# Side-chain swaps in an antibody Fv designed against a bacterial ferredoxin

The target is the ferredoxin subunit of methanesulfonate monooxygenase.

Target sequence: MSWTYLCDAADVAPNSLKLVDANDIRVVVANYGSGFRAIPPICPHMEEPLDESGVIANCVLTCTKHLWAWNLISLELLGETEKPLKTYELKEEDGKLLAFIAEELTYDFEEEDDMDDDFFSKS

Starting Fv, numbered sequentially along its heavy (H:) and light (L:) chains: VH: EVQLVQSGAEVKKPGASVKVSCKASGYTFYLSLIHWVRQAPGQGLEWIGGIIPISGAPFYRRKFQGRVTMTADTSTSTVYMELSSLRSEDTAVYYCARQTSKHPALDYWGQGTLVTVSS VL: DVQVTQSPSSLSASVGDRVTITCRSSESLLTRSGINELSWYLHKPGKAPQLLIYEGSNRASGVPDRFSGSGSGTDFTLTISSLQPEDFATYYCQQSYRLPHTFGQGTKVEIK

Here is the predicted structure of the unmutated complex.
Amino acid sequence: MSWTYLCDAADVAPNSLKLVDANDIRVVVANYGSGFRAIPPICPHMEEPLDESGVIANCVLTCTKHLWAWNLISLELLGETEKPLKTYELKEEDGKLLAFIAEELTYDFEEEDDMDDDFFSKS
Amino acid sequence: EVQLVQSGAEVKKPGASVKVSCKASGYTFYLSLIHWVRQAPGQGLEWIGGIIPISGAPFYRRKFQGRVTMTADTSTSTVYMELSSLRSEDTAVYYCARQTSKHPALDYWGQGTLVTVSS
Amino acid sequence: DVQVTQSPSSLSASVGDRVTITCRSSESLLTRSGINELSWYLHKPGKAPQLLIYEGSNRASGVPDRFSGSGSGTDFTLTISSLQPEDFATYYCQQSYRLPHTFGQGTKVEIK
């Protein structure tokens, strides 16, 4: 419930993502060149780790697994993206990036229906 | 009908550059991404990298970083791959291939472009 | 880098034979969502590769049901239940779990 140190701004190159551990909460820091975002570590689509699958260019983050994309300035959903990117409030002090973490931000994921297994043996 | 049509065969000398085009049709160009894969004579398939048309972002295999440039032109639905500082081991058939938003597998492929590097 | 290795490198078979090709990954290809990021392709000389199987076991559109994929995690199998004349080709698995995406070395299926 406070401003938590994430990393130094210089540790995240332009157009890159860095996974950090902020008091046992995993956070991805995205440098889109003209600014930074602090986001949950996984894609809201199917839990893909954004520090591995994410690509940034022209202020757009794209998860390369299923092509969900967000403008990192406006947070606008691009292409066929269906869920917004959650963000932590972020500030830079003396070259340090800090996020306000009241609670870990998470996404809800739908579970698959498993009823199909019951019907194979009846045919 | 989805099609990826590539530019014609090229013969180059070592140290030169080659630029291969891949024109897409039959689908919404910016809702997918294009990968590049090559096959040298007697060898298997080798992934080179890809380009995301919606953002213009490329991503490359480290082996090619610094020698490859991928670009996309949304107005013509065309991607380009340029490979510089060519060596004889770059002789290969180069394919473009589409990934949709559904899964990262490559569902449609171009016909291939033979690039021959010989002194 | 994630390595994928196919077995065998080549095989000889007759029309009507059951053919099995394996692909082993150096890391699990199973995502946190339970999806196996493994695909299979068919490739003939002078032609474009053709997607057969994605996500370990899903047939691509237009692919005959004699092709099936199975396995999970690190071990995957492509099965052709009854080989047809058009199936003599080289087959590749590919992992798309982690960049760089990597292909197996290929399995050539030749006529006996």

All structures here are modeled, so every effect on binding is a prediction rather than a measurement.

## Round 1: L:S33→T and L:S96→R

L:S33, in CDR-L1, rests against target M46 and hydrogen-bonds to its backbone, while L:S96, in CDR-L3, grazes target K65. With both swapped, the design is predicted to bind far more weakly, and the start remains the running best.

Threonine still touches M46 but loses the hydrogen bond, and arginine adds a backbone bond to K65. The lost bond may be costly, but the two effects cannot be separated.

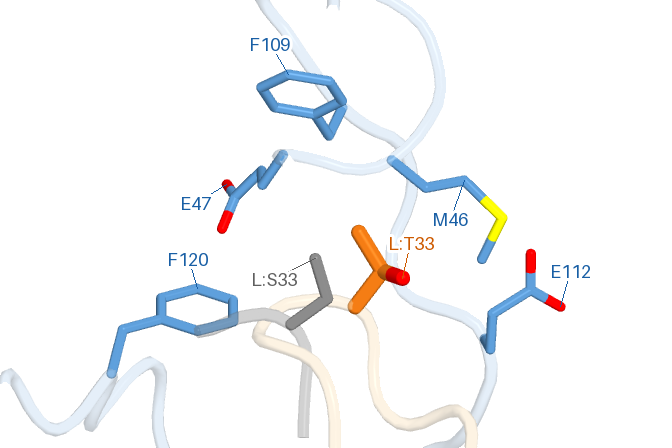
L:S33→T is shown with the old side chain gray, the new one orange, and target residues, including M46 and E47, blue. Dashes in these pictures mark polar contacts in a single prediction; the text counts only contacts that most of the models share.

## Round 2: L:Y97→W

L:Y97, in CDR-L3, hydrogen-bonds through its backbone to target K65. Tryptophan makes a poorer predicted binder and is dropped.

The backbone bond survives and L:R98 gains packing against target E52, but L:S33 loses its packing against target M46. The larger ring may disturb neighboring CDR-L1.

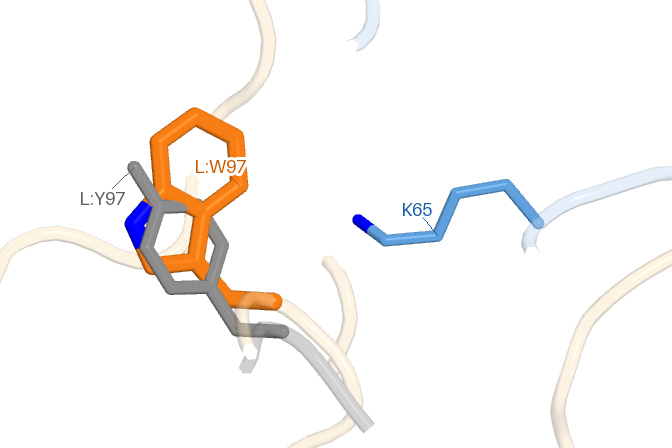
L:Y97→W is shown beside target K65.

## Round 3: H:Q99→F

The side chain of H:Q99, in CDR-H3, hydrogen-bonds to the backbone of target loop residues T64 and K65. The phenylalanine variant is predicted to bind far worse and is discarded.

Its placement is too uncertain to read contacts from. Phenylalanine cannot replace the amide's hydrogen bonds, which probably anchor this loop.

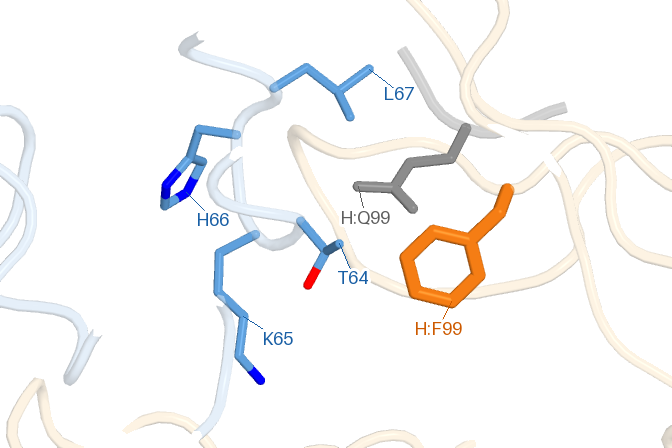
H:Q99→F appears with target T64, K65, H66 and L67.

## Round 4: H:I54→V

H:I54, in CDR-H2, leans on target L78. Shortened to valine, it gives a design predicted to bind more weakly, so isoleucine stays.

Valine makes no lasting target contact, although H:L33 now reaches target T64. Isoleucine's extra carbon seems necessary to reach the hydrophobic leucine.

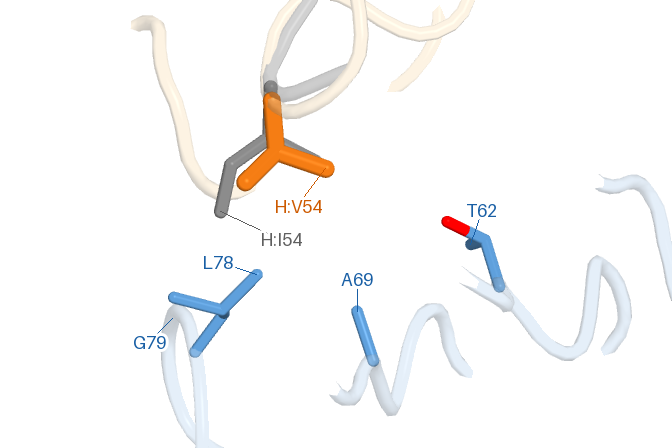
H:I54→V is drawn with target T62, A69, L78 and G79.

## Round 5: L:L99→R

L:L99, in CDR-L3, only brushes target E52 and T64. With arginine, the design is predicted to bind more tightly and becomes the running best.

Arginine hydrogen-bonds to T64 and to the backbone of E52, a helix residue. Its long, polar side chain likely satisfies oxygens that leucine could not. Elsewhere, H:L33 gains contact with T64, and L:R32 comes near the like-charged target R26.

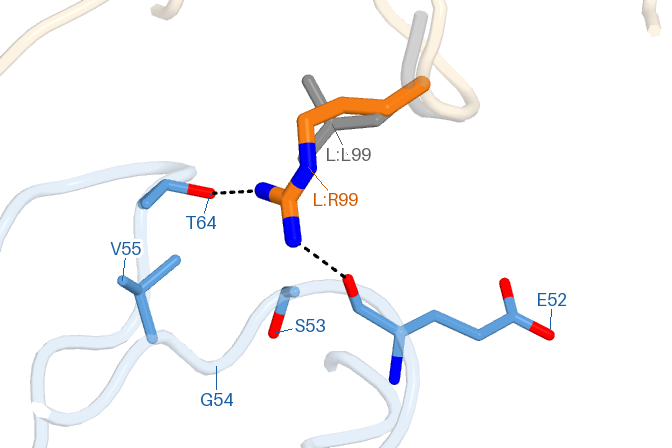
L:L99→R is shown with target E52 through V55 and T64.

## Round 6: H:A57→K and H:S101→R

H:A57, in CDR-H2, sits against target A57, and H:S101, in CDR-H3, hydrogen-bonds to target E80. The double swap is a far poorer predicted binder, and neither change is kept.

No reliable arrangement of the complex emerges. Either long, charged side chain could crowd a site suited to a small one, even though arginine complements the charge of E80.

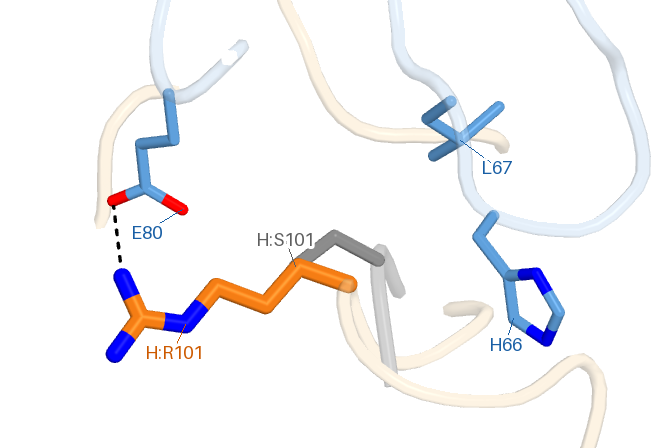
H:S101→R appears with target H66, L67 and E80.

## Round 7: H:L33→F

H:L33, in CDR-H1, lies against target T64 and L67. With phenylalanine, predicted binding is about the same, and the running best keeps leucine.

The ring covers the same residues. H:F59 gains contact with T64 while H:I52 loses target V55, suggesting an even trade at a site that accepts either hydrophobic shape.

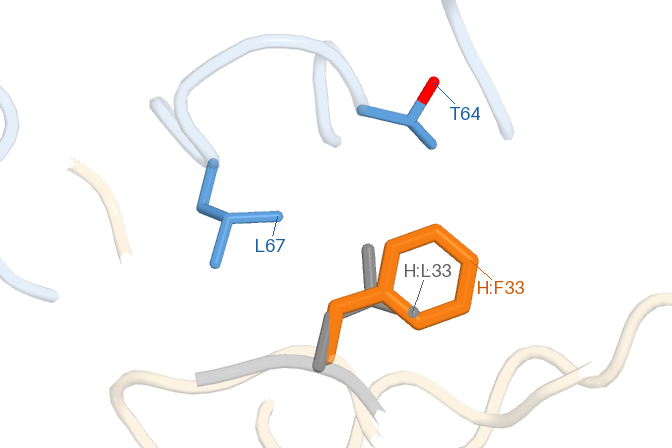
H:L33→F is drawn beside target T64 and L67.

## Round 8: L:S96→F

L:S96 makes only glancing contact with target K65. The phenylalanine variant is predicted to bind about as well and is not adopted.

The ring scarcely meets K65 either. H:S101 gains target L67, while H:F59 loses target V55 and H:P104 loses K65. Bulk alone appears tolerable here, so round 1 more likely reflects arginine's charge or the L:S33 swap.

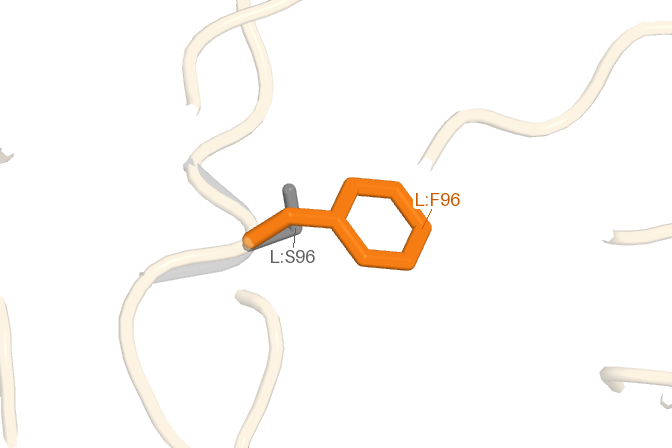
L:S96→F is shown with no target residue near enough to draw.

## Round 9: L:Y97→R

Arginine now replaces the tyrosine whose backbone bonds to target K65. This design is predicted to bind worse, so tyrosine stays.

Arginine keeps that bond and forms a salt bridge with target E48, but also brings positive charge close to K65. Among other shifts, H:F59 loses target V55 and H:P104 loses K65. Those same losses accompany no net penalty in round 8, so repulsion or loss of the tyrosine ring is the likelier cost.

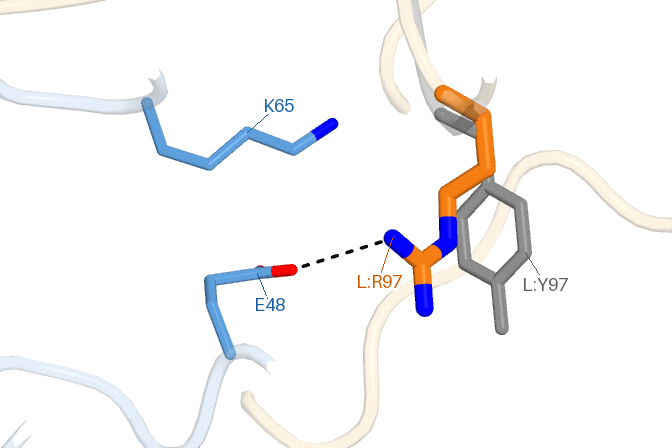
L:Y97→R appears with target E48 and K65.

## Round 10: H:A57→Y and L:R32→Y

H:A57 touches target A57. L:R32, in CDR-L1, packs against target E47 and forms a salt bridge with it, while lying near target R26. Together the tyrosines give a far poorer predicted binder, and both are dropped.

H:Y57 contacts target V55 and A57, but H:I52 and H:F59 lose V55, and H:L33 loses target T64. L:Y32 touches E47 without pairing charges. Displaced packing, the lost salt bridge or both could be responsible.

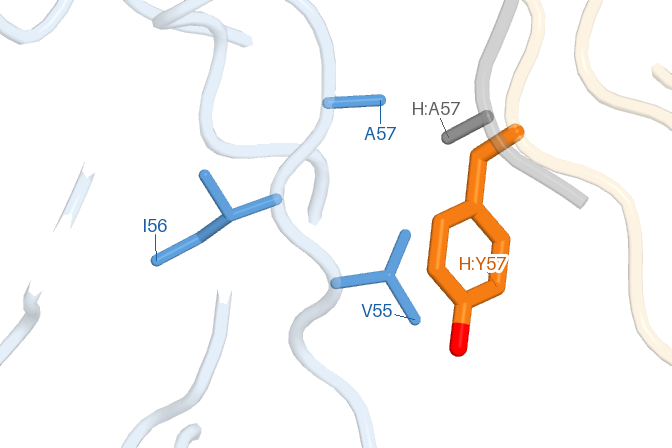
H:A57→Y is drawn with target V55, I56 and A57.

## Round 11: H:A57→G

This swap removes the methyl group resting on target A57. The result is predicted to bind better and becomes the running best.

Glycine hardly touches target A57, and H:S101 gains packing against target L67. Less bulk or greater backbone freedom may let CDR-H2 settle more comfortably. That fits the lysine and tyrosine results, though neither swap was made alone.

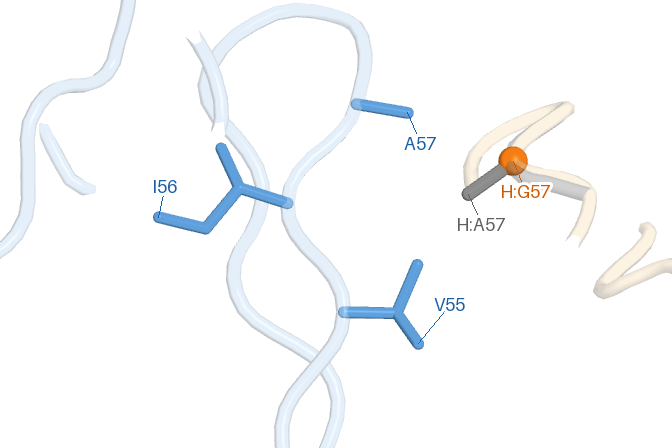
H:A57→G is shown beside target V55, I56 and A57.

## Round 12: L:R98→Y and L:R99→K

In CDR-L3, L:R98 forms a salt bridge with target E52, while L:R99 hydrogen-bonds to the E52 backbone and target T64. Swapping both yields a design predicted to bind more weakly, so the arginines remain.

Lysine preserves hydrogen bonds to both partners, but tyrosine only skims E52. The lost salt bridge is a plausible cause, although neither swap is isolated.

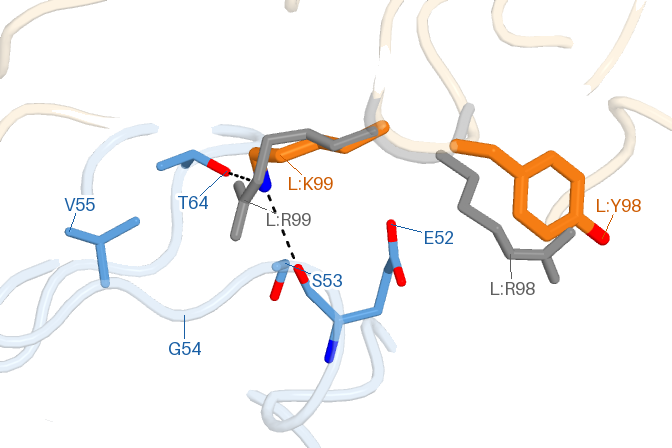
L:R98→Y and L:R99→K appear with target E52 through V55 and T64.

## Round 13: H:G56→L

H:G56, in CDR-H2, lightly brushes target A57. Leucine leaves predicted binding essentially unchanged, and the running best stands.

The new residue only grazes target A57 and N58, probably burying too little surface to matter.

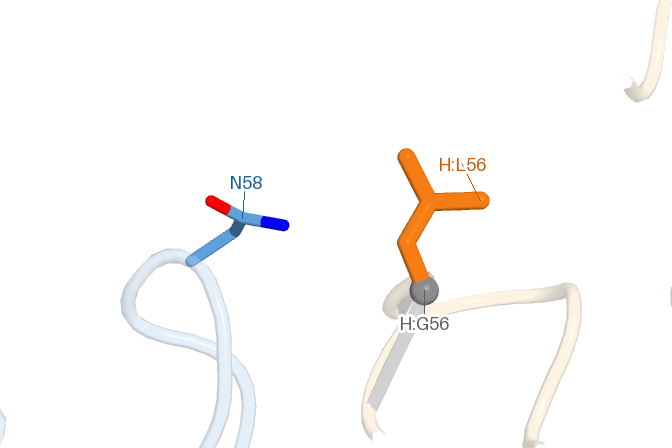
H:G56→L is drawn with target N58.

## Round 14: H:P53→L and H:G56→L

H:P53, also in CDR-H2, has no persistent target contact, and H:G56 just reaches target A57. With leucine at both, the design is predicted to bind more tightly and takes over as the running best.

H:L53 still makes no stable contact, and H:L56 grazes target A57 and N58. However, H:I52 and H:F59 gain packing against target T64, while H:S101 loses target L67. Since H:G56→L alone is neutral, H:P53→L appears to matter, by itself or with its partner. Removing proline's constraint may let the loop reposition its other side chains.

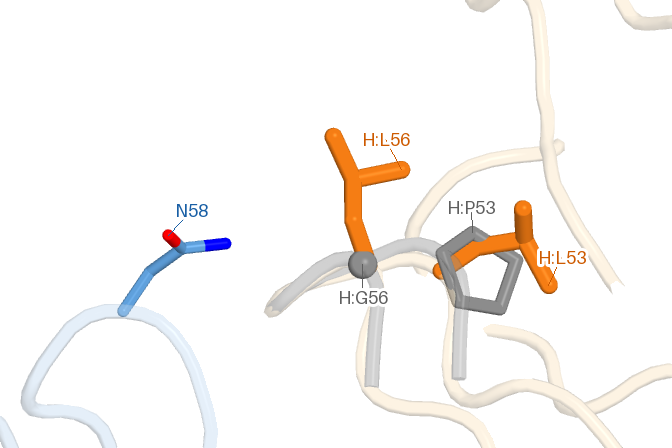
H:P53→L and H:G56→L are shown with target N58.

## Round 15: H:K102→R

H:K102, in CDR-H3, makes marginal contact with target H66. The arginine variant is predicted to bind about equally well, and lysine is retained.

Arginine's contact is just as slight, so exchanging one positive side chain for another probably changes little.

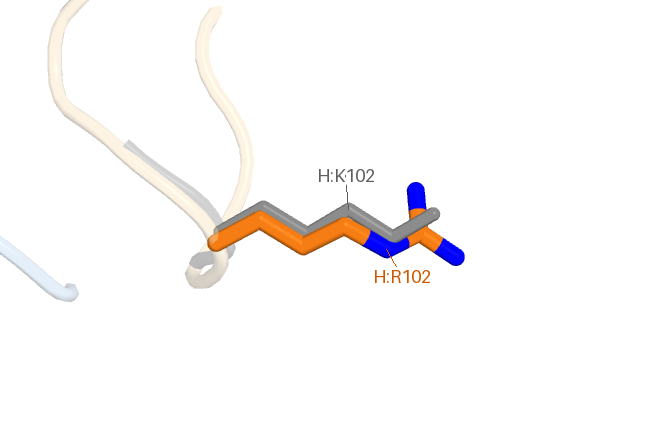
H:K102→R appears with no target residue close enough to draw.

## What this target wants from a binder

The overall best is the round 14 design, carrying L:L99→R, H:A57→G, H:P53→L and H:G56→L. It is predicted to bind far better than the start, and its interface is modeled with confidence.

Final sequence: VH: EVQLVQSGAEVKKPGASVKVSCKASGYTFYLSLIHWVRQAPGQGLEWIGGIILISLGPFYRRKFQGRVTMTADTSTSTVYMELSSLRSEDTAVYYCARQTSKHPALDYWGQGTLVTVSS VL: DVQVTQSPSSLSASVGDRVTITCRSSESLLTRSGINELSWYLHKPGKAPQLLIYEGSNRASGVPDRFSGSGSGTDFTLTISSLQPEDFATYYCQQSYRRPHTFGQGTKVEIK

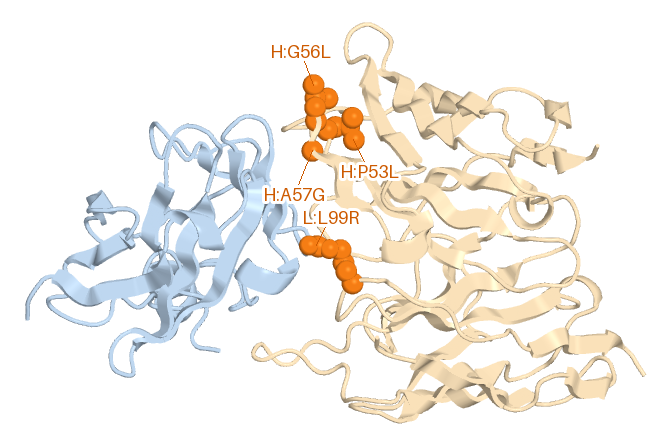
The final complex shows the target in pale blue and the binder in pale orange, with side chains that differ from the start as orange spheres.

The predictions favor hydrogen-bond donors that reach the target's backbone: glutamine at H:99 for T64 and K65, arginine at L:99 for E52 and G54, and probably serine at L:33 for M46. They also support keeping tyrosine at L:97 and, less directly, arginine at L:98 opposite target E52 and serine at H:101 opposite target E80.

Hydrophobic packing comes mainly from the heavy chain. H:I52 and H:F59 cover target V55 and T64, H:I54 reaches target L78, and either leucine or phenylalanine at H:33 meets target L67. Within CDR-H2, the models prefer glycine at H:57 and leucine at H:53, the latter tested only alongside H:L56.

The predictions argue against replacing polar anchors with aromatic rings, shortening H:I54, putting tryptophan or arginine at L:97 and, more tentatively, enlarging H:57. Single swaps at the lightly contacting H:56, H:102 and L:96 make little predicted difference.